The starting design was a 67-residue minibinder of three helices, aimed at an RNA-directed DNA polymerase from Methylococcaceae, or possibly one domain of it. It had no well-defined position on the target, so none of its contacts could be trusted. All structures and changes in binding described here were computed, not measured in a laboratory.

Target sequence: MKKTSLSLQEAFDSTFHHKLNFDDFLNLNLPQEYQKISNAKVNPSPKLKKYLRFLNSFVFDYVKINTNVVHSYRHEKSTYTAVVPHCHSKFFFQTDIKDFFHKITKQDVEKILDTALDNVPIYDIHQYKSELLNITTIDDILPVGFPTSPNISNSFLSDFDDALEGYCIKNEIIYTRYSDDIFLSSNAKDSLMSIQNTISDYLNELYDRRVKINAYKTKHTHKGSKIKMLGMVILPSGKISVDIKLKQQIEVLFHFYINDKDKFADYLKNHYQGDFSKVSGQLNHINTIDKSYLDKLRKKYGNFIVDSFYHQSID

Starting binder sequence: DRPMERAVRETAREFGVDLEQLRRLARKARRSLVEAAGEPPKTPDRYARFIYPVFLIALTEARRLMR

Co-folded model of the target and the binder:
């Protein structure tokens, strides 16, 4: 019979090709391995990132999430997949969770781990629960910027997602979530009337009133207007489009690249932070939503130039 | 038949998991480990040192989804 689990050390040594020391990982001086950027955000060292990505592969990818409604931080999901389910609805509700990551404590992470650790491919993982908690939290709070935080945040809301999904199925409401953003839609005029109170009641019950939605960012809209979600627009036809200003921005950049390299450099600096990868990312986003657009750009500006920006092979 | 493809088919049969699901999960697991640690060195025991952990992650997830 083939072995179906490893020790944490076996997994660590195999992952890092026997080139890193397991005791260094266990005894990491965490305060020396990140830099605070702001009150909410940290930048982990390259070494800490490697360790946290390793822990994702063997531990935090196994935390419970509601895979039906969560579209953030998942390999085959995106902002686009979070919006598409709503495109033929008539009535819309959206809100967000106030200060989301700051509401997730070390105790909350421990509760998540208590159910997840029985299902990981590491047979001695329970011996390391304290180490897992210490390496994934700062000052008892889930930090923004650690590779492990996205999965943990998705799992933190699992009980809420399950409860709200159940309510939404029963009432013919479409529910998707992208990190702290909550999107609901329906074809029945009155089905969303009390939904803000329903959401708040579930959050209060499940999280001891610690988790609140952002009431003044809450929106009720209907199909007769432009519906904006996650940087996309749902048109009355049901078609999803990108803001025309983003398309105009990329076309100005290409025009300057061809005709005026000094203006190109200034435009890249002012609109893309001087970073070619942001241009490539924007092209990929637009192509996902409007697949023919990249070909329109190629026809207008030439295959070589467009493909060089798309693949980040421009000088 | 590549050794990796044979191992996937045999594992899917042995544990009663969907073959295409196990293939997809193995590709995801491999990408995750390479992102963390880089491409594995080409050595005679590469299967035991890298490919087997990839399978372990994929098989564990496949069996979890069956529950």
């Amino acid at each position: 019979m083939k072995k179906t689990s490893l020790s944490l050390q076996e997994a660590f040594d195999s992952t890092f090709h026997h080139k890193l020391n397991f005791d260094d990982f266990l005894n990491l001086n965490l305060p020396q391995e990140y830099q605070k950027i702001s009150n909410a955000k940290v930048n982990p060292s390259p070494k800490l990132k490697k360790y946290l990505r390793f822990l994702n592969s063997f531990v935090f990818d196994y935390v419970k999430i509601n895979t039906n409604v969560v579209h953030s931080y998942r390999h085959e999901k995106s902002t686009y997949t979070a919006v598409v389910p709503h495109c033929h609805s008539k009535f819309f509700f959206q809100t967000d969770i106030k200060d989301f990551f700051h509401k997730i404590t070390k105790q909350d992470v421990e509760k998540i781990l208590d159910t997840a650790l029985d299902n990981v491919p590491i047979y001695d993982i329970h011996q390391y629960k304290s180490e897992l908690l210490n390496i994934t939290t700062i000052d008892d709070i889930l930090p923004v910027g650690f590779p492990t935080s996205p999965n943990i945040s998705n799992s933190f809301l699992s009980d809420f997602d399950d409860a709200l999904e159940g309510y939404c199925i029963k009432n013919e409401i479409i529910y998707t979530r992208y990190s702290d953003d909550i999107f609901l839609s329906s074809n029945a005029k009155d089905s969303l009337m009390s939904i803000q109170n329903t959401i708040s009641d579930y959050l209060n019950e499940l999280y001891d009133r610690r988790v609140k939605i952002n009431a003044y960012k809450t929106k009720h809209t209907h199909k007769g207007s432009k519906i904006k979600m996650l940087g996309m627009v749902i048109l009355p036809s049901g078609k999803i489009s990108v803001d025309i200003k983003l398309k105009q921005q990329i076309e100005v950049l290409f025009h300057f690249y061809i005709n005026d390299k000094d203006k190109f450099a200034d435009y890249l600096k002012n609109h893309y932070q001087g970073d070619f990868s942001k241009v490539s990312g924007q092209l990929n986003h637009i192509n996902t939503i409007d697949k023919s657009y990249l070909d329109k750009l190629r026809k207008k500006y030439g295959n070589f130039i467009v493909d060089s920006f798309y693949h980040q092979s421009i000088d | 038949d590549r050794p990796m493809e044979r191992a996937v088919r045999e594992t899917a049969r042995e544990f009663g998991v969907d073959l295409e699901q196990l293939r997809r999960l193995a590709r995801k697991a491999r990408r995750s480990l390479v992102e963390a640690a880089g491409e594995p060195p080409k050595t005679p025991d590469r299967y035991a040192r890298f490919i087997y952990p990839v399978f372990l992650i994929a098989l564990t997830e496949a069996r979890r989804l069956m529950r």

Each step made one or two swaps in the binder and was compared with the parent sequence, meaning the best design up to that point.

The first step, p.Glu39Arg, left predicted affinity about the same. It reversed a charge in the loop between the second and third helices, but neither version had a reliable placement from which to read contacts. The parent sequence was kept.

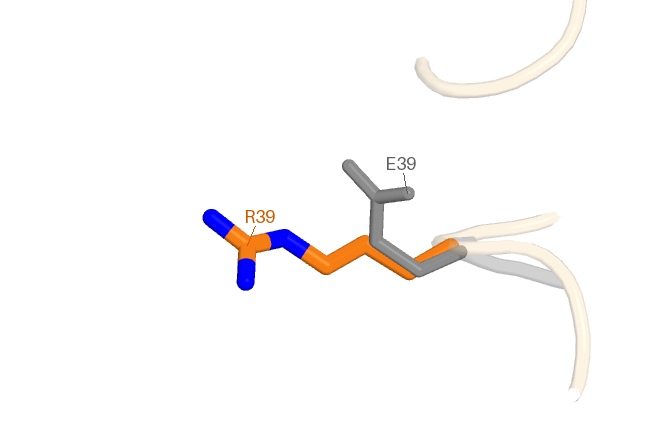
The p.Glu39Arg swap, with the old side chain gray and the new one orange; target residues, blue in the close-ups, were too distant to be drawn here. In every panel, a dashed line is a polar contact in that particular model; only those that persist from model to model count as bonds in the text.

Together, p.Pro40Glu in the loop and p.Ile57Ala in the third helix were predicted to weaken binding. One removed a backbone constraint and the other trimmed a hydrophobic side chain. With no settled pose before or after, neither could be singled out, and both were dropped.

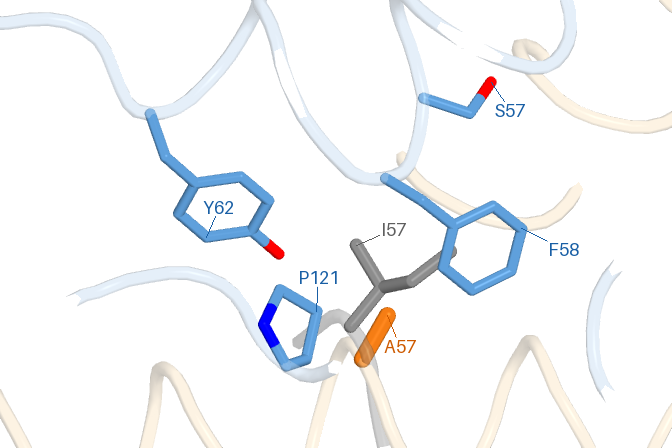
The p.Ile57Ala swap beside target Ser57, Phe58, Tyr62 and Pro121.

With p.Lys28Arg in the second helix, predicted affinity increased. The binder now took up a defined position, with its Arg28 against target His75. Arginine keeps lysine's positive charge but ends in a flat guanidinium group, which may have suited the histidine ring better. This variant became the parent sequence.

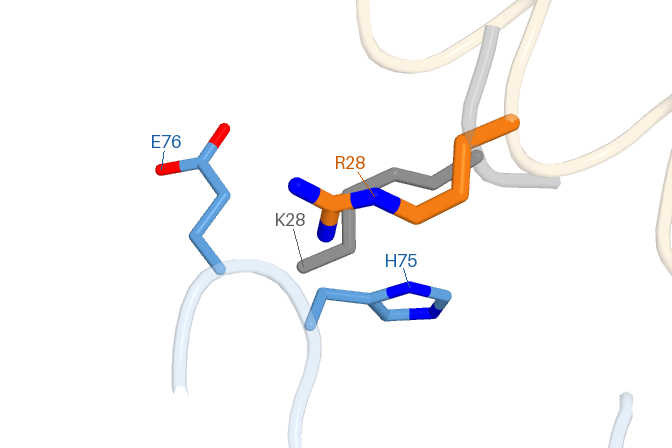
The p.Lys28Arg swap beside target His75 and Glu76.

The variant carrying p.Phe55Tyr in the third helix was predicted to bind far worse. Binder Phe55 had only grazed target Met1, yet adding a hydroxyl left the complex without a dependable pose. So slight a contact did not explain so large a loss. The swap was discarded.

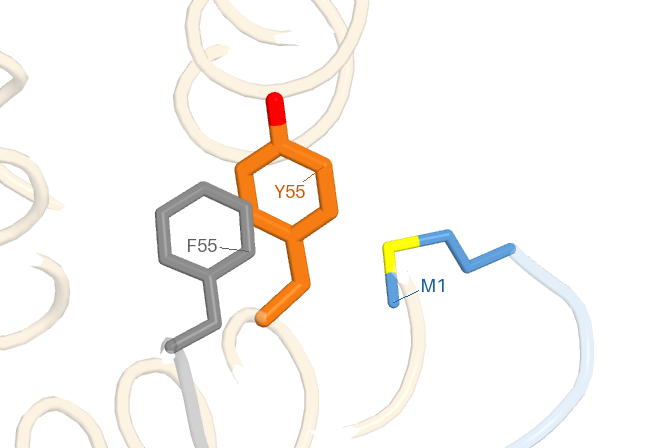
The p.Phe55Tyr swap near target Met1.

Predicted affinity decreased sharply with p.Leu33Trp in the second helix. Binder Leu33 had rested against target Phe58, a pairing of two hydrophobic side chains, whereas the variant could not be placed reliably. Tryptophan is also hydrophobic, but its broad, rigid rings probably did not fit the space that leucine occupied. Leucine stayed.

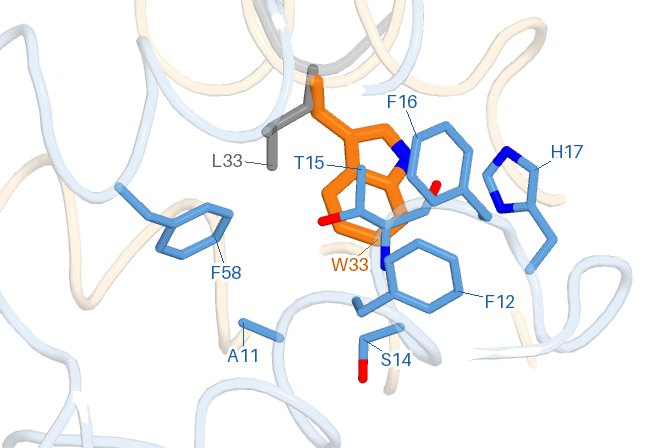
The p.Leu33Trp swap, overlaid on the parent's pose, with target residues including Thr15, Phe16 and Phe58.

The third-helix pair p.Ile57Phe and p.Arg64Tyr was expected to hurt binding greatly. Binder Ile57 had lain against target Ser57 and Phe58, and binder Arg64 against target Tyr62. After the swaps, the pose became uncertain. Either new ring might have crowded this surface, but their effects could not be separated, and neither was retained.

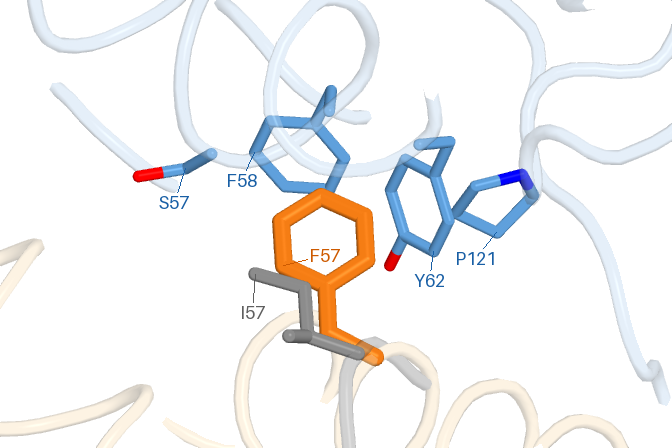
The p.Ile57Phe swap, overlaid on the parent's pose, with target Ser57, Phe58, Tyr62 and Pro121.

In the same helix, p.Glu61His was predicted to strengthen binding greatly. Binder Glu61 had made no consistent contact, while histidine nestled against target Asp61 and Tyr62. The swap plausibly removed a negative charge from beside the aspartate while offering a ring to the tyrosine.

The contacts also shifted farther away. Binder Glu39 met target His17 and formed a salt bridge with target Lys19, and binder Phe50 reached target Thr15. Meanwhile, binder Ala37 eased away from target Thr15 and Phe16, and binder Gly38 lost its backbone hydrogen bond to target His17. His61 joined Arg28 in the parent sequence.

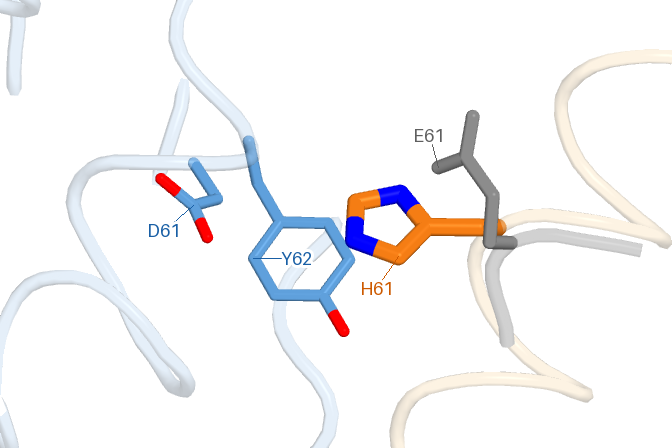
The p.Glu61His swap beside target Asp61 and Tyr62.

Predicted affinity was lower after p.Ala36Ser in the second helix. Binder Ala36 had sat against target Arg53, but serine only brushed that residue and target Phe16, Lys50 and Phe54. Although binder Ala37 regained target Thr15 and Phe16, binder Glu39 and Arg46 lost their packing with target His17, and the salt bridge from Glu39 to target Lys19 broke. Serine's polarity and weaker preference for helices may have unsettled this region. Alanine was kept.

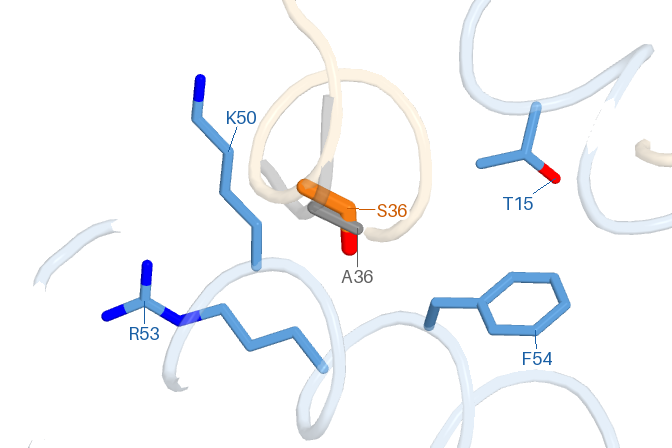
The p.Ala36Ser swap among target Thr15, Lys50, Arg53 and Phe54.

Combining p.Ser32His in the second helix with p.Pro41His in the loop gave a variant predicted to bind much worse. Binder Ser32 had lightly touched target Ser57, and binder Pro41 had leaned on target His17. No clear pose survived. Added bulk at the first position or lost rigidity at the second could have been responsible, and both swaps were set aside.

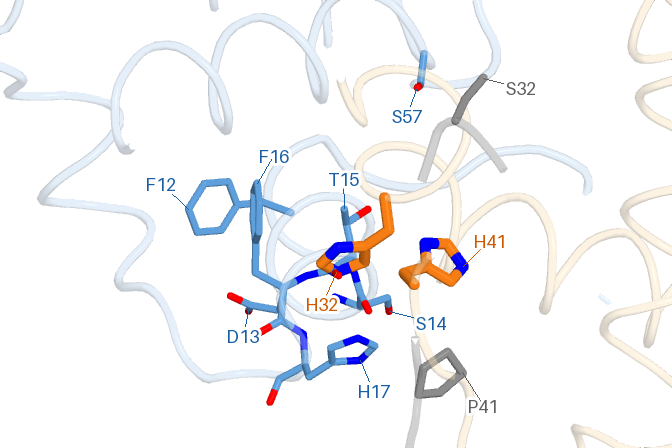
The p.Ser32His and p.Pro41His swaps, overlaid on the parent's pose, with target residues including Phe16, His17 and Ser57.

The step p.Leu33Ala was predicted to weaken binding severely. It cut away most of the side chain that had met target Phe58, and the binder no longer had a definite placement. Where tryptophan had probably been too large, alanine seemed too short to reach the ring. The parent sequence was unchanged.

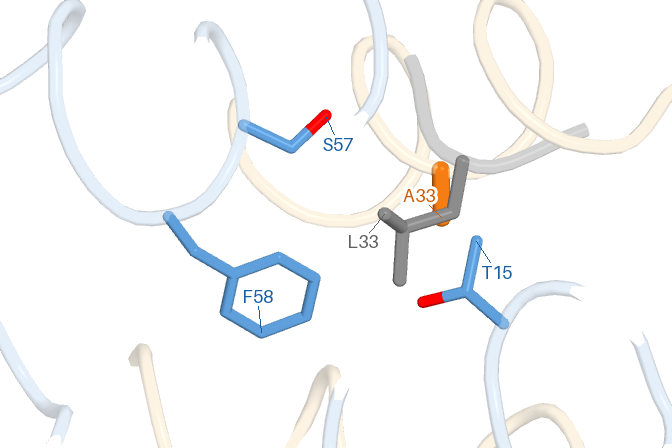
The p.Leu33Ala swap near target Thr15, Ser57 and Phe58.

After p.Leu56Asn in the third helix, predicted affinity was far lower. Binder Leu56 had fitted among target Thr4, Ser5, Leu6 and Pro121. Asparagine still touched Leu6 and Pro121 and made hydrogen bonds to the target backbone at Thr4 and Pro121. Elsewhere, binder Glu39 lost target His17 and binder His61 lost target Asp61. A polar group must shed water to enter an interface, and the new bonds probably repaid neither that cost nor the lost hydrophobic packing. Leucine was retained.

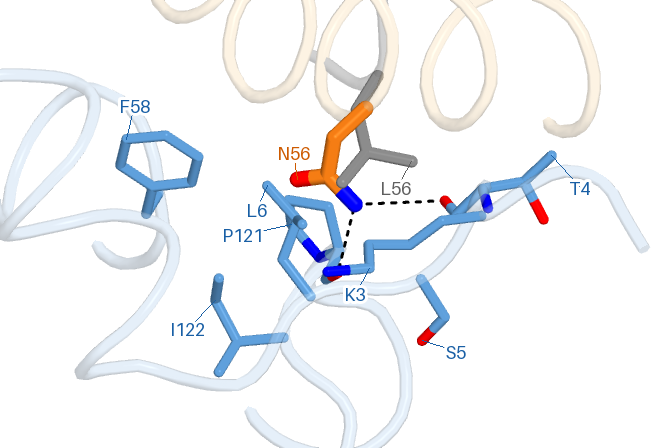
The p.Leu56Asn swap among target residues including Thr4, Ser5, Leu6 and Pro121.

A large decrease in predicted affinity followed p.Leu33Tyr, which was also dropped. The binder leucine's contact with target Phe58 again gave way to an uncertain pose. Taken with tryptophan and alanine, this suggested that the site depended on leucine's size and shape, and that facing an aromatic target residue was not enough to make a ring welcome.

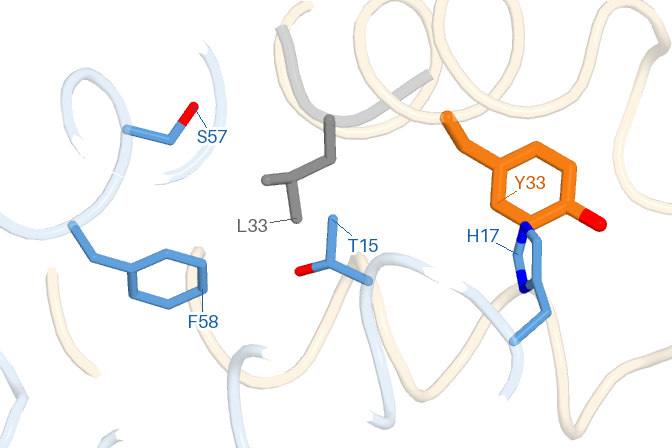
The p.Leu33Tyr swap, overlaid on the parent's pose, with target Thr15, His17, Ser57 and Phe58.

The swap p.Tyr52Gln in the third helix was expected neither to help nor to hurt. Binder Tyr52 had packed against target Leu6, while glutamine merely skimmed target Lys3 and Leu6. Binder Glu39 and Arg46 lost contact with target His17, but Arg46 also moved clear of the similarly charged target Lys19. That relief may have offset the lost packing. The parent sequence kept its tyrosine.

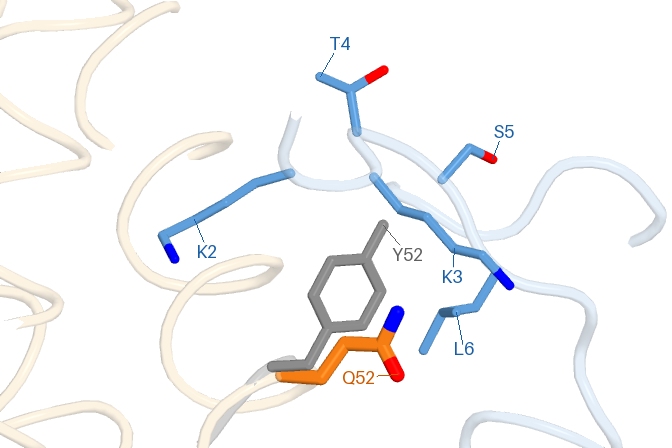
The p.Tyr52Gln swap alongside target Lys2 through Leu6.

With p.Ala37Asn, at the end of the second helix, the design was predicted to bind far worse. Binder Ala37 had made only glancing contact with target Thr15, Phe16, His17 and Lys50, and the variant had no trustworthy pose. Light contacts need not mean spare room, and there may have been too little here for a larger, polar side chain. Alanine stayed.

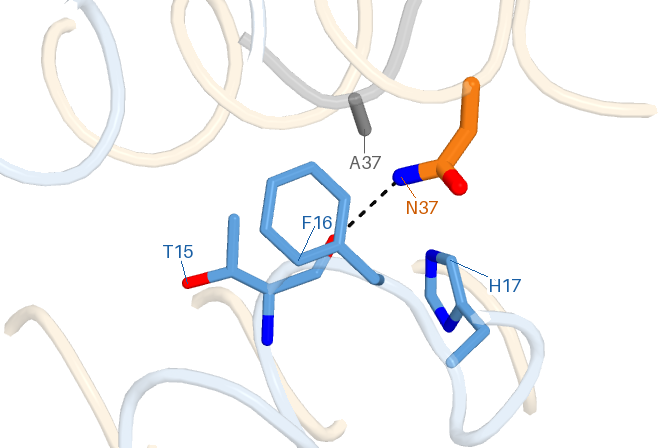
The p.Ala37Asn swap beside target Thr15, Phe16 and His17.

Predicted affinity was higher with p.Arg46Glu, early in the third helix. Binder Arg46 had packed against target His17 but held its positive charge close to target Lys19. Glutamate preserved the histidine contact and formed a salt bridge with the lysine, apparently turning a repulsion into an attraction. The swap was carried into the parent sequence.

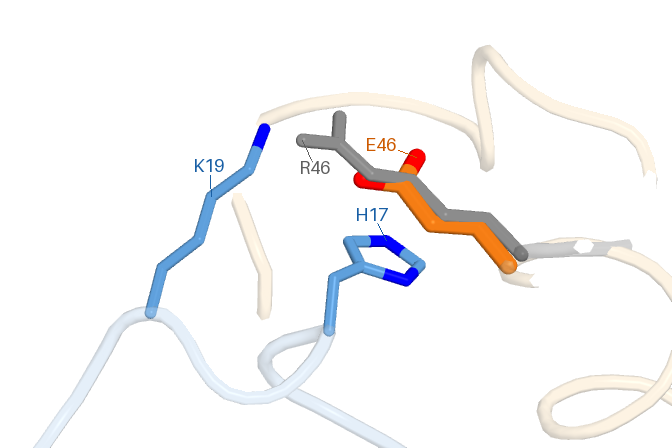
The p.Arg46Glu swap beside target His17 and Lys19.

The third-helix pair p.Pro53Leu and p.Phe55Met was expected to help binding. Binder Leu53 kept proline's contacts with target Ser14 and Phe58 and added target Thr15. Binder Phe55 had by now settled against target Met1, which the new methionine only brushed. Hydrogen bonds appeared from binder Arg31 to target His75 and from binder Ser32 to target Ser57. Binder Arg49 left target His18 for target Ser14, and binder Pro41 lost target His17.

Replacing proline may have steadied the helix and filled the interface more fully, but neither swap was tested alone, so the credit belonged to the pair. Both entered the parent sequence.

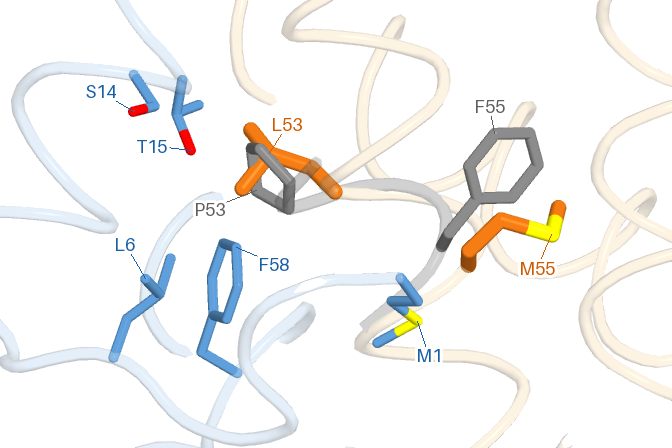
The p.Pro53Leu and p.Phe55Met swaps with target Met1, Leu6, Ser14, Thr15 and Phe58.

Predicted affinity was essentially unchanged by p.Arg49Glu in the third helix. Binder Arg49 had touched target Ser14 and hydrogen-bonded to target His17. Glutamate instead packed against target His18 and hydrogen-bonded to it, while binder Met55 settled onto target Met1. One set of contacts seemed to substitute for the other, and the parent sequence stood.

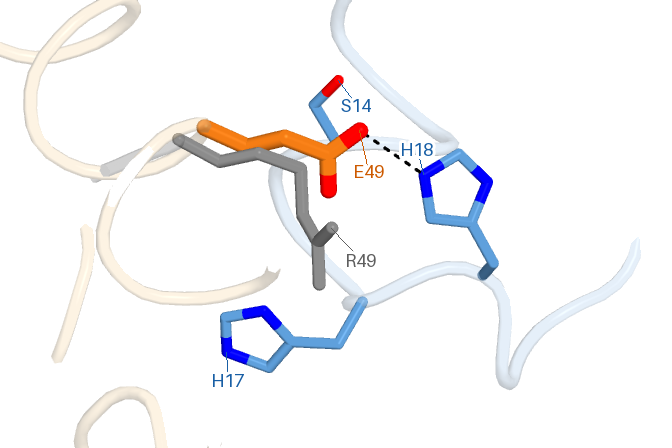
The p.Arg49Glu swap near target Ser14, His17 and His18.

The best design overall carried p.Lys28Arg, p.Arg46Glu, p.Pro53Leu, p.Phe55Met and p.Glu61His. It was predicted to bind far better than the starting design, through a confidently modelled interface.

Final binder sequence: DRPMERAVRETAREFGVDLEQLRRLARRARRSLVEAAGEPPKTPDEYARFIYLVMLIALTHARRLMR

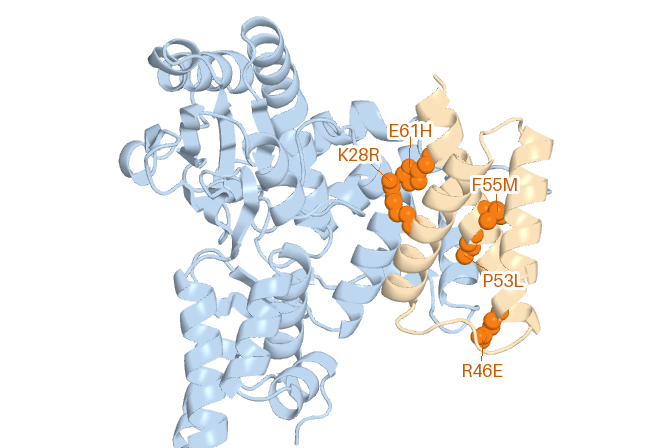
The whole final complex, with the target pale blue, the binder pale orange and the side chains that differ from the start as orange spheres.

Against this target, the predictions favored a hydrophobic centre built from the binder's second and third helices. Binder Leu33, Leu53 and Ile57 gathered around target Phe58, while binder Leu56 covered target Met1, Thr4, Leu6 and Pro121. The case for leucine was clearest at positions 33 and 56, since 53 and 57 were changed only in pairs. Small alanines were preferred at binder positions 36 and 37.

Around that centre, the predictions favored side chains matched to their neighbours: arginine at binder position 28 against target His75, glutamate at 46 opposite target Lys19, and histidine at 61 against target Asp61 and Tyr62. Binder positions 49 and 52 each tolerated the alternative tried.

The changes to avoid, by these predictions, were enlarging or shrinking binder Leu33, introducing polar side chains at 36, 37 or 56, placing tyrosine at 55, and bringing like charges near target Lys19 or, probably, target Asp61. In the centre, a close hydrophobic fit appeared to be worth more than added hydrogen bonds.